Substitutions in an antibody Fv modelled against a Kitasatospora RidA family protein

A glutamate on a target helix stood out in the starting model, where it lay within reach of both antibody chains and close to a glutamate of the binder. The target was a RidA family protein from Kitasatospora, and the binder was an antibody Fv. All structures and binding outcomes here came from computation rather than experiment.

Target sequence: MTDISRISPAELHSTAGYAHITVVEAGRTAQLAGQCPLDRDEALVGEGDLFAQIDQVVANSLVALAAAGVGPDRVVRSVIYVVSDRSEVLGAAWAHLQAGPLAPAFATASTLLGVAALGYRGQLVEIDLTAALP

Starting Fv: VH: QVQLQQWGAGLLKPSETLSLTCAVYGGSLSNSLWSWIRQPPGKGLEWIGEIDKDGRTNYNPSLKSRVTMSVDTSKNQFSLKVSSVTAADTAVYFCARAHSLQMAFDVWGKGTTVTVSS VL: QSVLTQPPSASGTPGQRVSISCSGSSSKFRHALVWWYQQLPGTAPKLLIFFNSKRPSGVPDRFSGSKSGTSASLAISGLRSEDEADYYCAAFDVNNLAHVFGTGTKVTVL

The predicted pose of the binder on its target:
């Protein structure tokens, strides 16, 4: 009994690990706030260091998913925001996410964006997740 | 199966311009970054730079002032020029592919030896 | 100015385990990903390990990679004569948009 389907039609391009379409049966979802590279005290972790910030956002996202009672394999939509106008930087961020413990969250429908700024001073990355609850 | 074939002049005098070309077979220039990497005799690998299908480049900061790369999409080729060569530019030069989101050099040319005489 | 330092050489006898370190000079290396390349004599390099520890299809499982903090390591278990080669780590310097190779390690099989 599969309540999540991931579909990549042959008419669309091959992806870098994400699905073109994620179909979720009707049910409860967890809508995570965009996760930022802050510690418990609201201090930026990894100022000037994109990969350190990604690691903190990944850790925070895993905490938030666990609080919702699910793991990253239940993520059905992800949006990744990176402060950069360079596709090379976006590619490095994607590779880093694919190598880490949140990787299953990016096998689903995903959007990767370069942006001019994010909400916290010095913030370089933010990740927005939606998960399907059992 | 992507394969790379490379060529160019192998013997140069100081102050000349090094010019190499790499042709891509079994694939297109799209969705990849195309690099030149060199290896002086008995020494390690040094990344020179990369180019995409639209001609956008990134260069090694230590070489940037002397390096120009170009792409010819009609021929499925990309090229390297290094100006004002010296004996320090003597090396084997490789072209290589990196997929834009994987960042790994997974396809390499066979190398071209370039010697800069004294 | 990124520097990835490797020992210049390592050696072992057939069947032994050999490890090669890779250290970054920047504190940012702590969070960076590492690639490993094998270069057999007279040939182009070949991708051996990506994303710190993953093997591409066709690479034997006696090659393994790891990363902890500011140091990465390639291990070759069950050393064979055909493993005699140069080995390079690599990383991506996101500030300079530049690939960086390590200094290289020659592995000799005694």
């Amino acid at each position: 009994m599969t309540d999540i389907s991931r579909i990549s039609p042959a008419e669309l391009h091959s992806t870098a690990g994400y699905a073109h379409i994620t179909v979720v049966e009707a049910g409860r979802t967890a809508q995570l706030a965009g996760q930022c590279p802050l510690d418990r005290d609201e201090a930026l972790v990894g100022e000037g260091d994109l990969f350190a910030q990604i690691d903190q956002v990944v850790a925070n996202s895993l905490v938030a998913l666990a609080a919702a009672g699910v793991g990253p394999d239940r993520v059905v939509r992800s949006v990744i925001y990176v402060v950069s106008d360079r596709s090379e930087v976006l590619g490095a961020a994607w590779a880093h996410l694919q190598a880490g413990p949140l990787a299953p969250a990016f096998a689903t429908a995903s959007t990767l964006l370069g942006v001019a700024a994010l909400g916290y001073r010095g913030q370089l990355v933010e990740i927005d997740l939606t998960a399907a609850l059992p | 199966q992507v394969q790379l074939q490379q060529w160019g002049a192998g013997l140069l005098k100081p102050s000349e311009t090094l010019s190499l070309t790499c042709a891509v077979y079994g694939g297109s220039l799209s969705n990849s970054l195309w690099s030149w990497i060199r290896q002086p005799p008995g020494k390690g690998l040094e990344w020179i730079g990369e180019i995409d299908k639209d001609g956008r480049t990134n260069y090694n900061p230590s070489l940037k002032s002397r390096v120009t790369m170009s792409v010819d999409t009609s021929k499925n080729q990309f090229s390297l020029k290094v100006s004002s060569v010296t004996a320090a530019d003597t090396a084997v030069y490789f072209c290589a592919r990196a997929h834009s989101l994987q960042m790994a050099f997974d396809v390499w040319g066979k190398g071209t030896t370039v010697t800069v005489s004294s | 100015q990124s520097v990835l330092t490797q020992p210049p050489s390592a050696s072992g006898t057939p069947g032994q385990r050999v490890s090669i370190s890779c250290s970054g000079s920047s504190s940012k290396f702590r969070h960076a990903l590492v690639w490993w390349y094998q270069q057999l004599p007279g040939t182009a390099p070949k991708l051996l390990i990506f994303f710190n520890s993953k093997r591409p299809s066709g690479v034997p499982d006696r090659f393994s990679g790891s990363k902890s903090g500011t140091s990465a390591s390639l291990a070759i278990s069950g050393l064979r004569s055909e493993d005699e080669a140069d080995y390079y780590c690599a990383a991506f310097d996101v500030n300079n948009l530049a690939h960086v190779f390590g200094t290289g390690t020659k592995v000799t099989v005694l």

Binder residues carry the prefix H: or L: for the heavy or light chain, and target residues have no prefix. Numbering is sequential along each chain and follows no antibody scheme. Each candidate was compared with the parent sequence, the best design up to that point.

The first candidate carried H:Leu33→Tyr + L:Val94→Pro, and predicted affinity improved. In CDR-H1, leucine had only grazed Glu88, whereas tyrosine lay against it and hydrogen-bonded to its backbone. In CDR-L3, proline exchanged valine's contact with Val89 for one with Phe51, which L:Ala32 now also met. Either substitution could have supplied the gain, and both were carried forward.

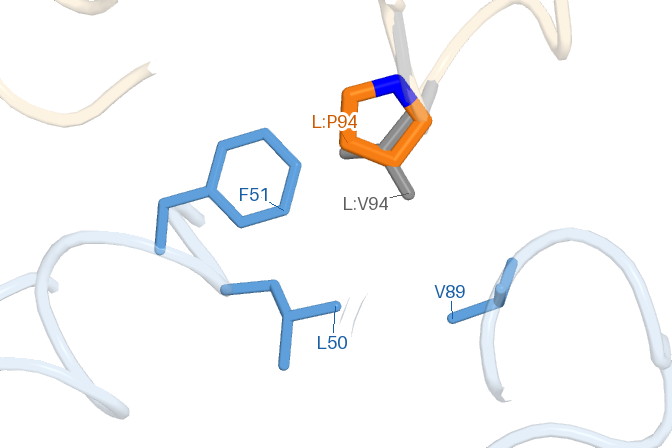
L:Val94→Pro beside Leu50, Phe51 and Val89, with the old side chain gray, the new one orange and target residues blue. These views use one predicted model apiece and draw its polar contacts as dashes; the text goes by what most predictions agree on, which may be fewer bonds.

With H:Tyr33→His + L:His31→Arg, the binder was predicted to bind less tightly. H:His33 still hydrogen-bonded to Glu88 and also touched Ser87. In CDR-L1, arginine formed a salt bridge with Asp55 but gave up histidine's packing against Phe51 and Ala52 and a backbone hydrogen bond to His96. The losses may have outweighed both this salt bridge and another gained between H:Arg56 and Asp85. Neither substitution was kept.

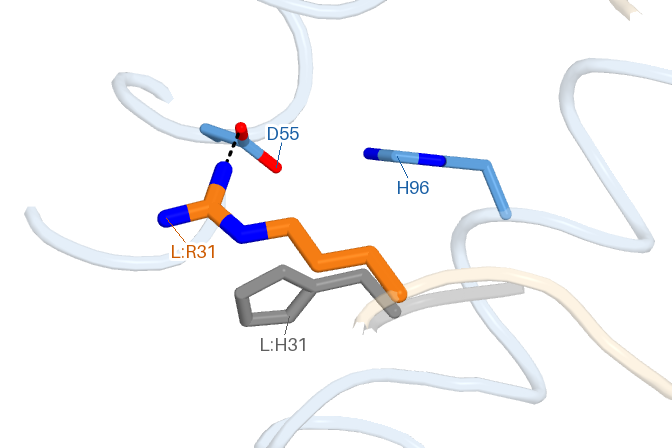
L:His31→Arg near Asp55 and His96, with the old binder superimposed on the new pose.

With L:Leu97→Ile in place, modelled binding rose. Leucine at this CDR-L3 position had contacted only Arg86, while isoleucine also reached Glu88 and Val89. Branching closer to the backbone probably fitted the start of the target helix better at no cost in size. Isoleucine entered the parent sequence.

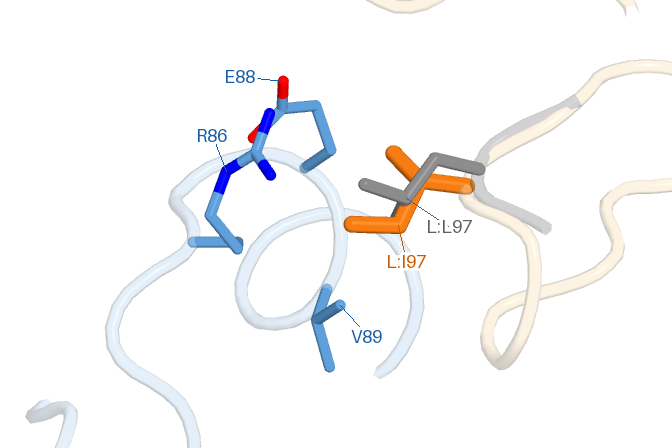
L:Leu97→Ile with Arg86, Glu88 and Val89.

The next candidate combined H:Arg56→Ser + L:Leu33→Ile. Predicted affinity was roughly maintained. In CDR-H2, serine replaced a close approach between two positive side chains with a hydrogen bond to Arg86. In CDR-L1, isoleucine held Ala95 and His96 but lost Ala99. The effects may have cancelled or both been small, and the parent sequence stood.

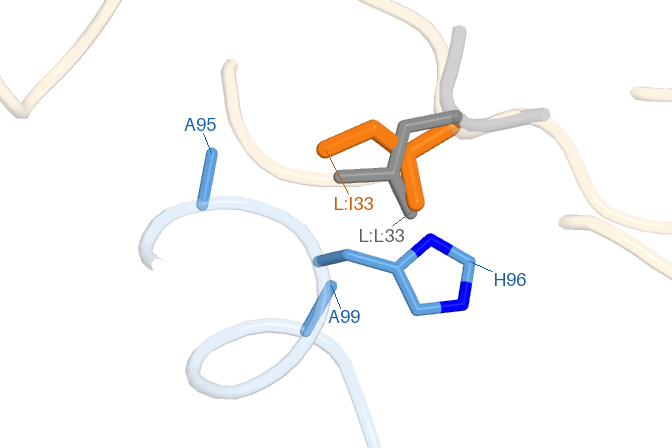
L:Leu33→Ile alongside Ala95, His96 and Ala99.

With H:Tyr33→Phe + H:Ser100→Leu, the modelled binder appeared to bind more tightly. Phenylalanine lost the hydrogen bond to the Glu88 backbone but rested against both Ser87 and Glu88. In CDR-H3, serine had scarcely reached Gly91, whereas leucine settled against Ser87. Added nonpolar packing here plausibly made up for the missing hydroxyl, and the pair was retained.

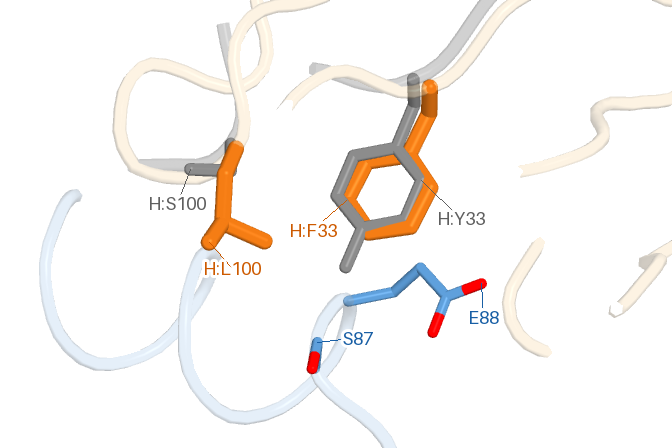
H:Tyr33→Phe + H:Ser100→Leu beside Ser87 and Glu88.

With L:Phe92→Leu + L:Ile97→Leu in place, predicted binding fell sharply. In the parent's CDR-L3, the phenylalanine had lain against Glu88 and Ala92, and the isoleucine against Arg86, Glu88 and Val89. The candidate could not be placed reliably on the target, so its contacts offered no explanation. Earlier designs had accommodated L:Leu97, which cast suspicion on the loss of the ring without isolating it. Both substitutions were discarded.

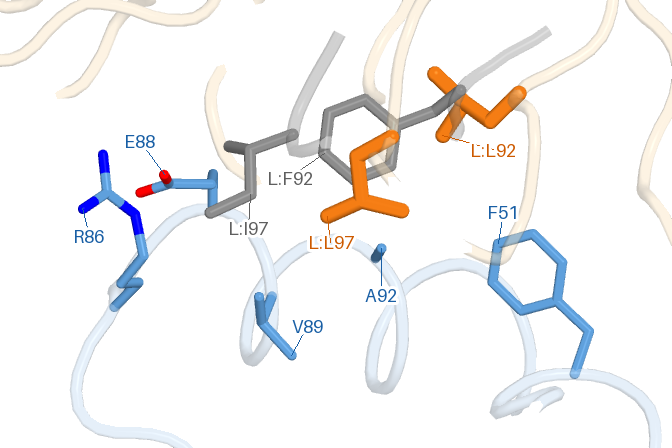
L:Phe92→Leu + L:Ile97→Leu with Phe51, Arg86, Glu88, Val89 and Ala92.

H:Leu101→Phe was tested alone, and computed affinity improved. Leucine in CDR-H3 had touched Ala16 and Trp94. Phenylalanine kept both and added Gly91 and Leu112, suggesting that the larger ring better filled a nonpolar patch where a loop, a helix and a strand met. It was carried forward.

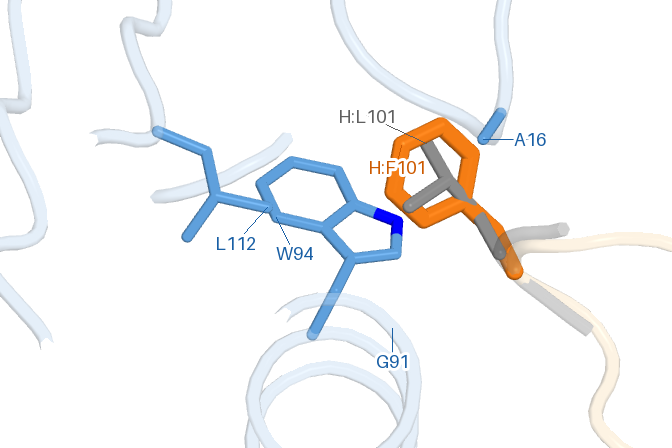
H:Leu101→Phe among Ala16, Gly91, Trp94 and Leu112.

With H:Asn58→Ser + L:Pro94→Val, the binder was expected to bind about as tightly as before. The shorter serine in CDR-H2 lost hydrogen bonds to Arg86 and Glu88, while the backbone of H:Thr57 gained one to Arg86. Valine preserved proline's contacts, by then Leu50 and Phe51, and added Val89. These exchanges brought no clear advantage and were not adopted.

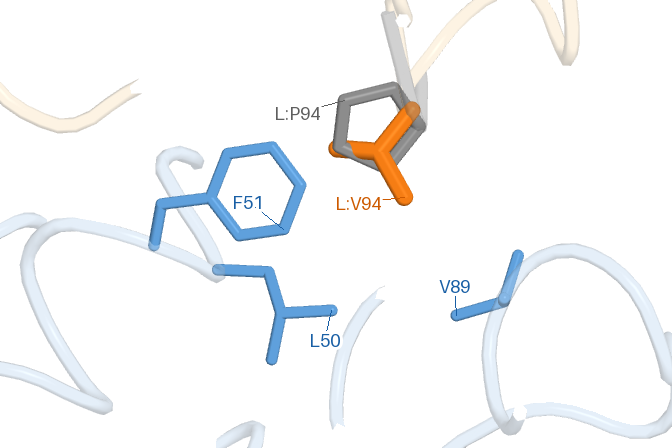
L:Pro94→Val next to Leu50, Phe51 and Val89.

With H:Glu50→Tyr + L:Phe51→Tyr in place, modelled binding stayed about level. The CDR-H2 tyrosine removed a negative charge near Glu88 and offered that residue packing and a hydrogen bond. The CDR-L2 tyrosine added Gln98 to existing contacts with Ala95 and Ala99. These favorable-looking contacts did not explain the flat result, and the parent sequence remained.

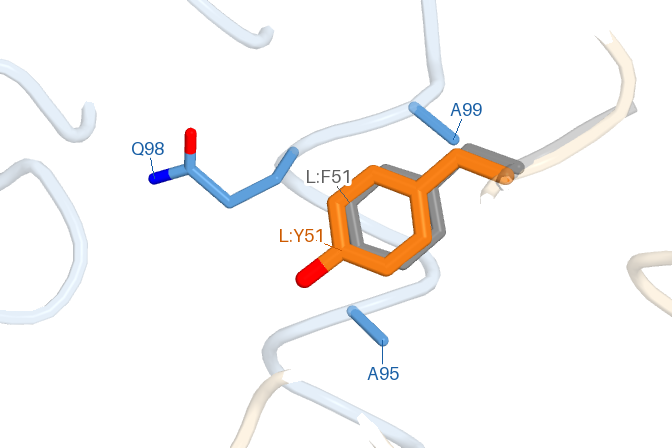
L:Phe51→Tyr with Ala95, Gln98 and Ala99.

Another candidate carried H:Phe101→Asp + H:Met103→Pro, both in CDR-H3. Predicted affinity was essentially maintained. Aspartate kept only Ala16 from the ring's partners, and proline kept Ala92 but lost Gly91. Elsewhere, L:Phe51 gained Gln98 and L:Leu33 lost Ala95. Why so much lost packing was tolerated was unclear from the contacts. The pair was not kept.

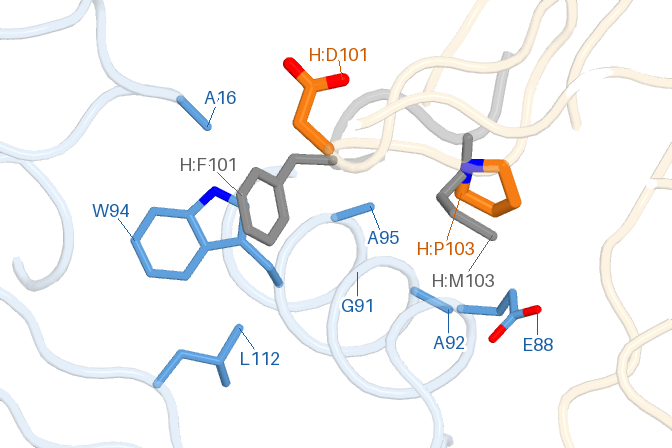
H:Phe101→Asp + H:Met103→Pro with target residues including Ala16, Gly91, Ala92 and Trp94.

With L:Lys28→His + L:His31→Met, the binder was predicted to bind far less tightly. Lysine had hydrogen-bonded to the Gly48 backbone and leaned on Asp49, while L:His31 had hydrogen-bonded to Asp55 and covered Phe51 and Ala52. Neither replacement held a stable contact, and L:Phe51 lost Ala99. CDR-L1 seemed to have lost its grip on this edge of the site, and the candidate was dropped.

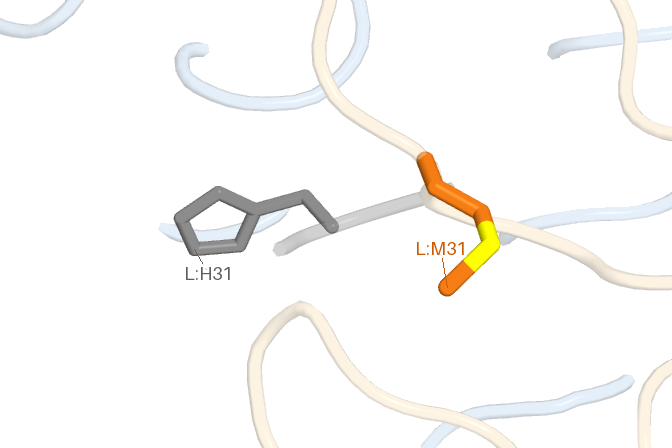
L:His31→Met, with the old binder superimposed on the new pose and no target residue near enough to draw.

With H:Asn58→Ser + L:Phe51→Ala in place, computed binding rose. Serine again shed the hydrogen bonds to Arg86 and Glu88 as the H:Thr57 backbone engaged Arg86, and H:Glu50 now packed against Glu88. Alanine lost Ala95 and only brushed Ala99. Smaller side chains may have let the Fv seat better, although the contacts did not establish this. Both joined the parent sequence.

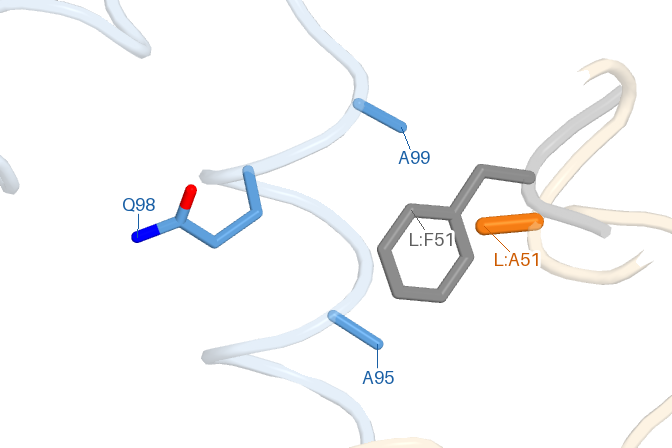
L:Phe51→Ala with Ala95, Gln98 and Ala99.

H:Phe101→Gln + L:Phe92→Ile came next, and predicted affinity worsened greatly. Glutamine retained Ala16 but lost Gly91 and Trp94. Isoleucine left Glu88 and Ala92 and hardly reached Phe51, while H:Glu50 lost its packing against Glu88. The steep decline echoed the earlier replacement of L:Phe92, though a second substitution again shared the possible blame. Neither was retained.

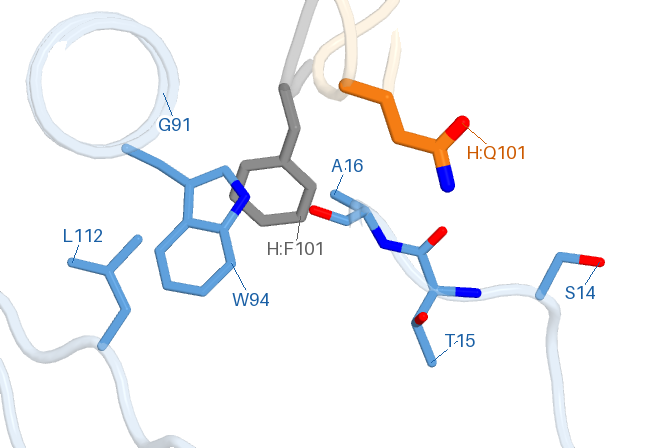
H:Phe101→Gln with target residues including Ala16, Gly91, Trp94 and Leu112.

With H:Ser58→Asn + H:Phe101→Lys, the modelled binder appeared to bind less tightly. Asparagine restored its hydrogen bonds to Arg86 and Glu88, but H:Thr57 lost its bond to Arg86 and H:Phe33 lost Ser87. Lysine kept Ala16 and traded Gly91 and Trp94 for a hydrogen bond to the Ser14 backbone. The new polar contacts apparently did not repay these losses, and the parent sequence stood.

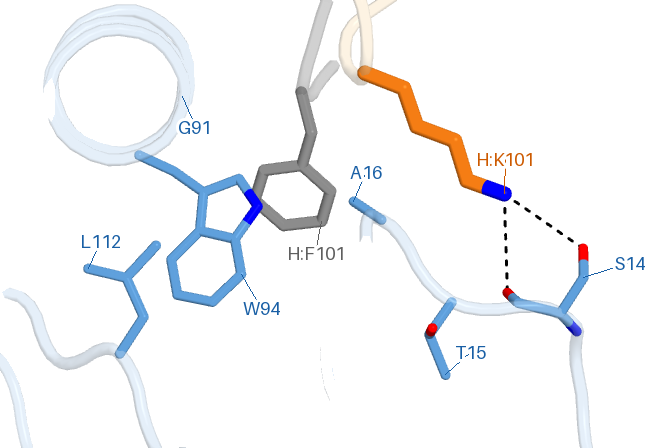
H:Phe101→Lys with target residues including Ser14, Ala16, Gly91 and Trp94.

With L:Asn95→Gln in place, predicted binding stayed roughly level. Asparagine in CDR-L3 had hydrogen-bonded to the Gly48 backbone, which the longer glutamine only skimmed. That bond probably contributed little, and the substitution was not adopted.

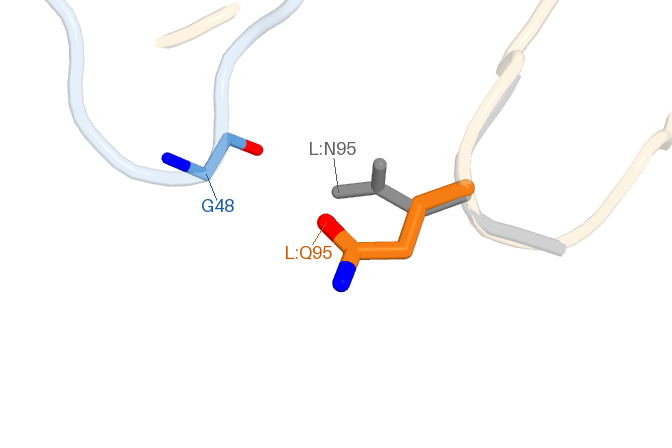
L:Asn95→Gln near Gly48.

The best design was the candidate that added H:Asn58→Ser + L:Phe51→Ala. Relative to the start, it also carried H:Leu33→Phe + H:Ser100→Leu + H:Leu101→Phe + L:Val94→Pro + L:Leu97→Ile. Its predicted binding was far better than that of the starting Fv, and its interface was modelled with confidence.

Final Fv: VH: QVQLQQWGAGLLKPSETLSLTCAVYGGSLSNSFWSWIRQPPGKGLEWIGEIDKDGRTSYNPSLKSRVTMSVDTSKNQFSLKVSSVTAADTAVYFCARAHLFQMAFDVWGKGTTVTVSS VL: QSVLTQPPSASGTPGQRVSISCSGSSSKFRHALVWWYQQLPGTAPKLLIFANSKRPSGVPDRFSGSKSGTSASLAISGLRSEDEADYYCAAFDPNNIAHVFGTGTKVTVL

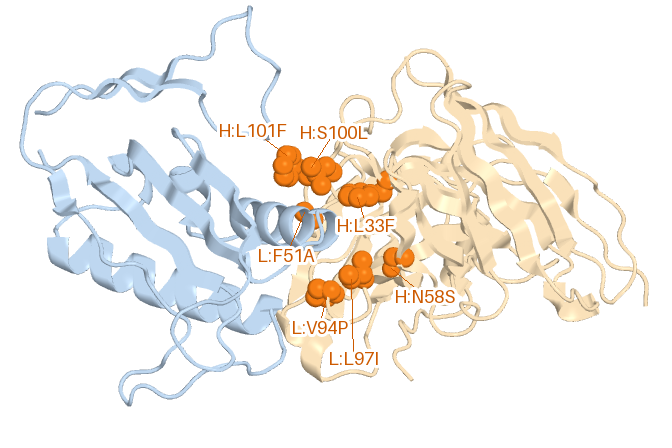
The final complex, with the target pale blue, the binder pale orange and side chains that differ from the start shown as orange spheres.

Overall, the predictions favored nonpolar packing along the helical surface from Ser87 to Ala99. The best design used phenylalanines at H:33 and L:92 against Glu88, leucine at H:100 against Ser87, and leucine at L:33 farther along. The clearest evidence, from single substitutions, supported isoleucine over leucine at L:97 and phenylalanine over leucine at H:101 beside Trp94, although that ring was dispensable when aspartate came with H:Pro103. At the neighboring patch from Gly48 to Asp55, the predictions favored keeping L:Lys28 and L:His31, which combined hydrogen bonding with packing, and a compact nonpolar residue at L:94. Small side chains at H:58 and L:51 were favored as a pair. The predictions argued against aliphatic replacements for L:Phe92 and against replacing L:His31, with the caveat that each was tested only alongside another substitution. They also gave little reason to trade established packing for an extra salt bridge or hydrogen bond.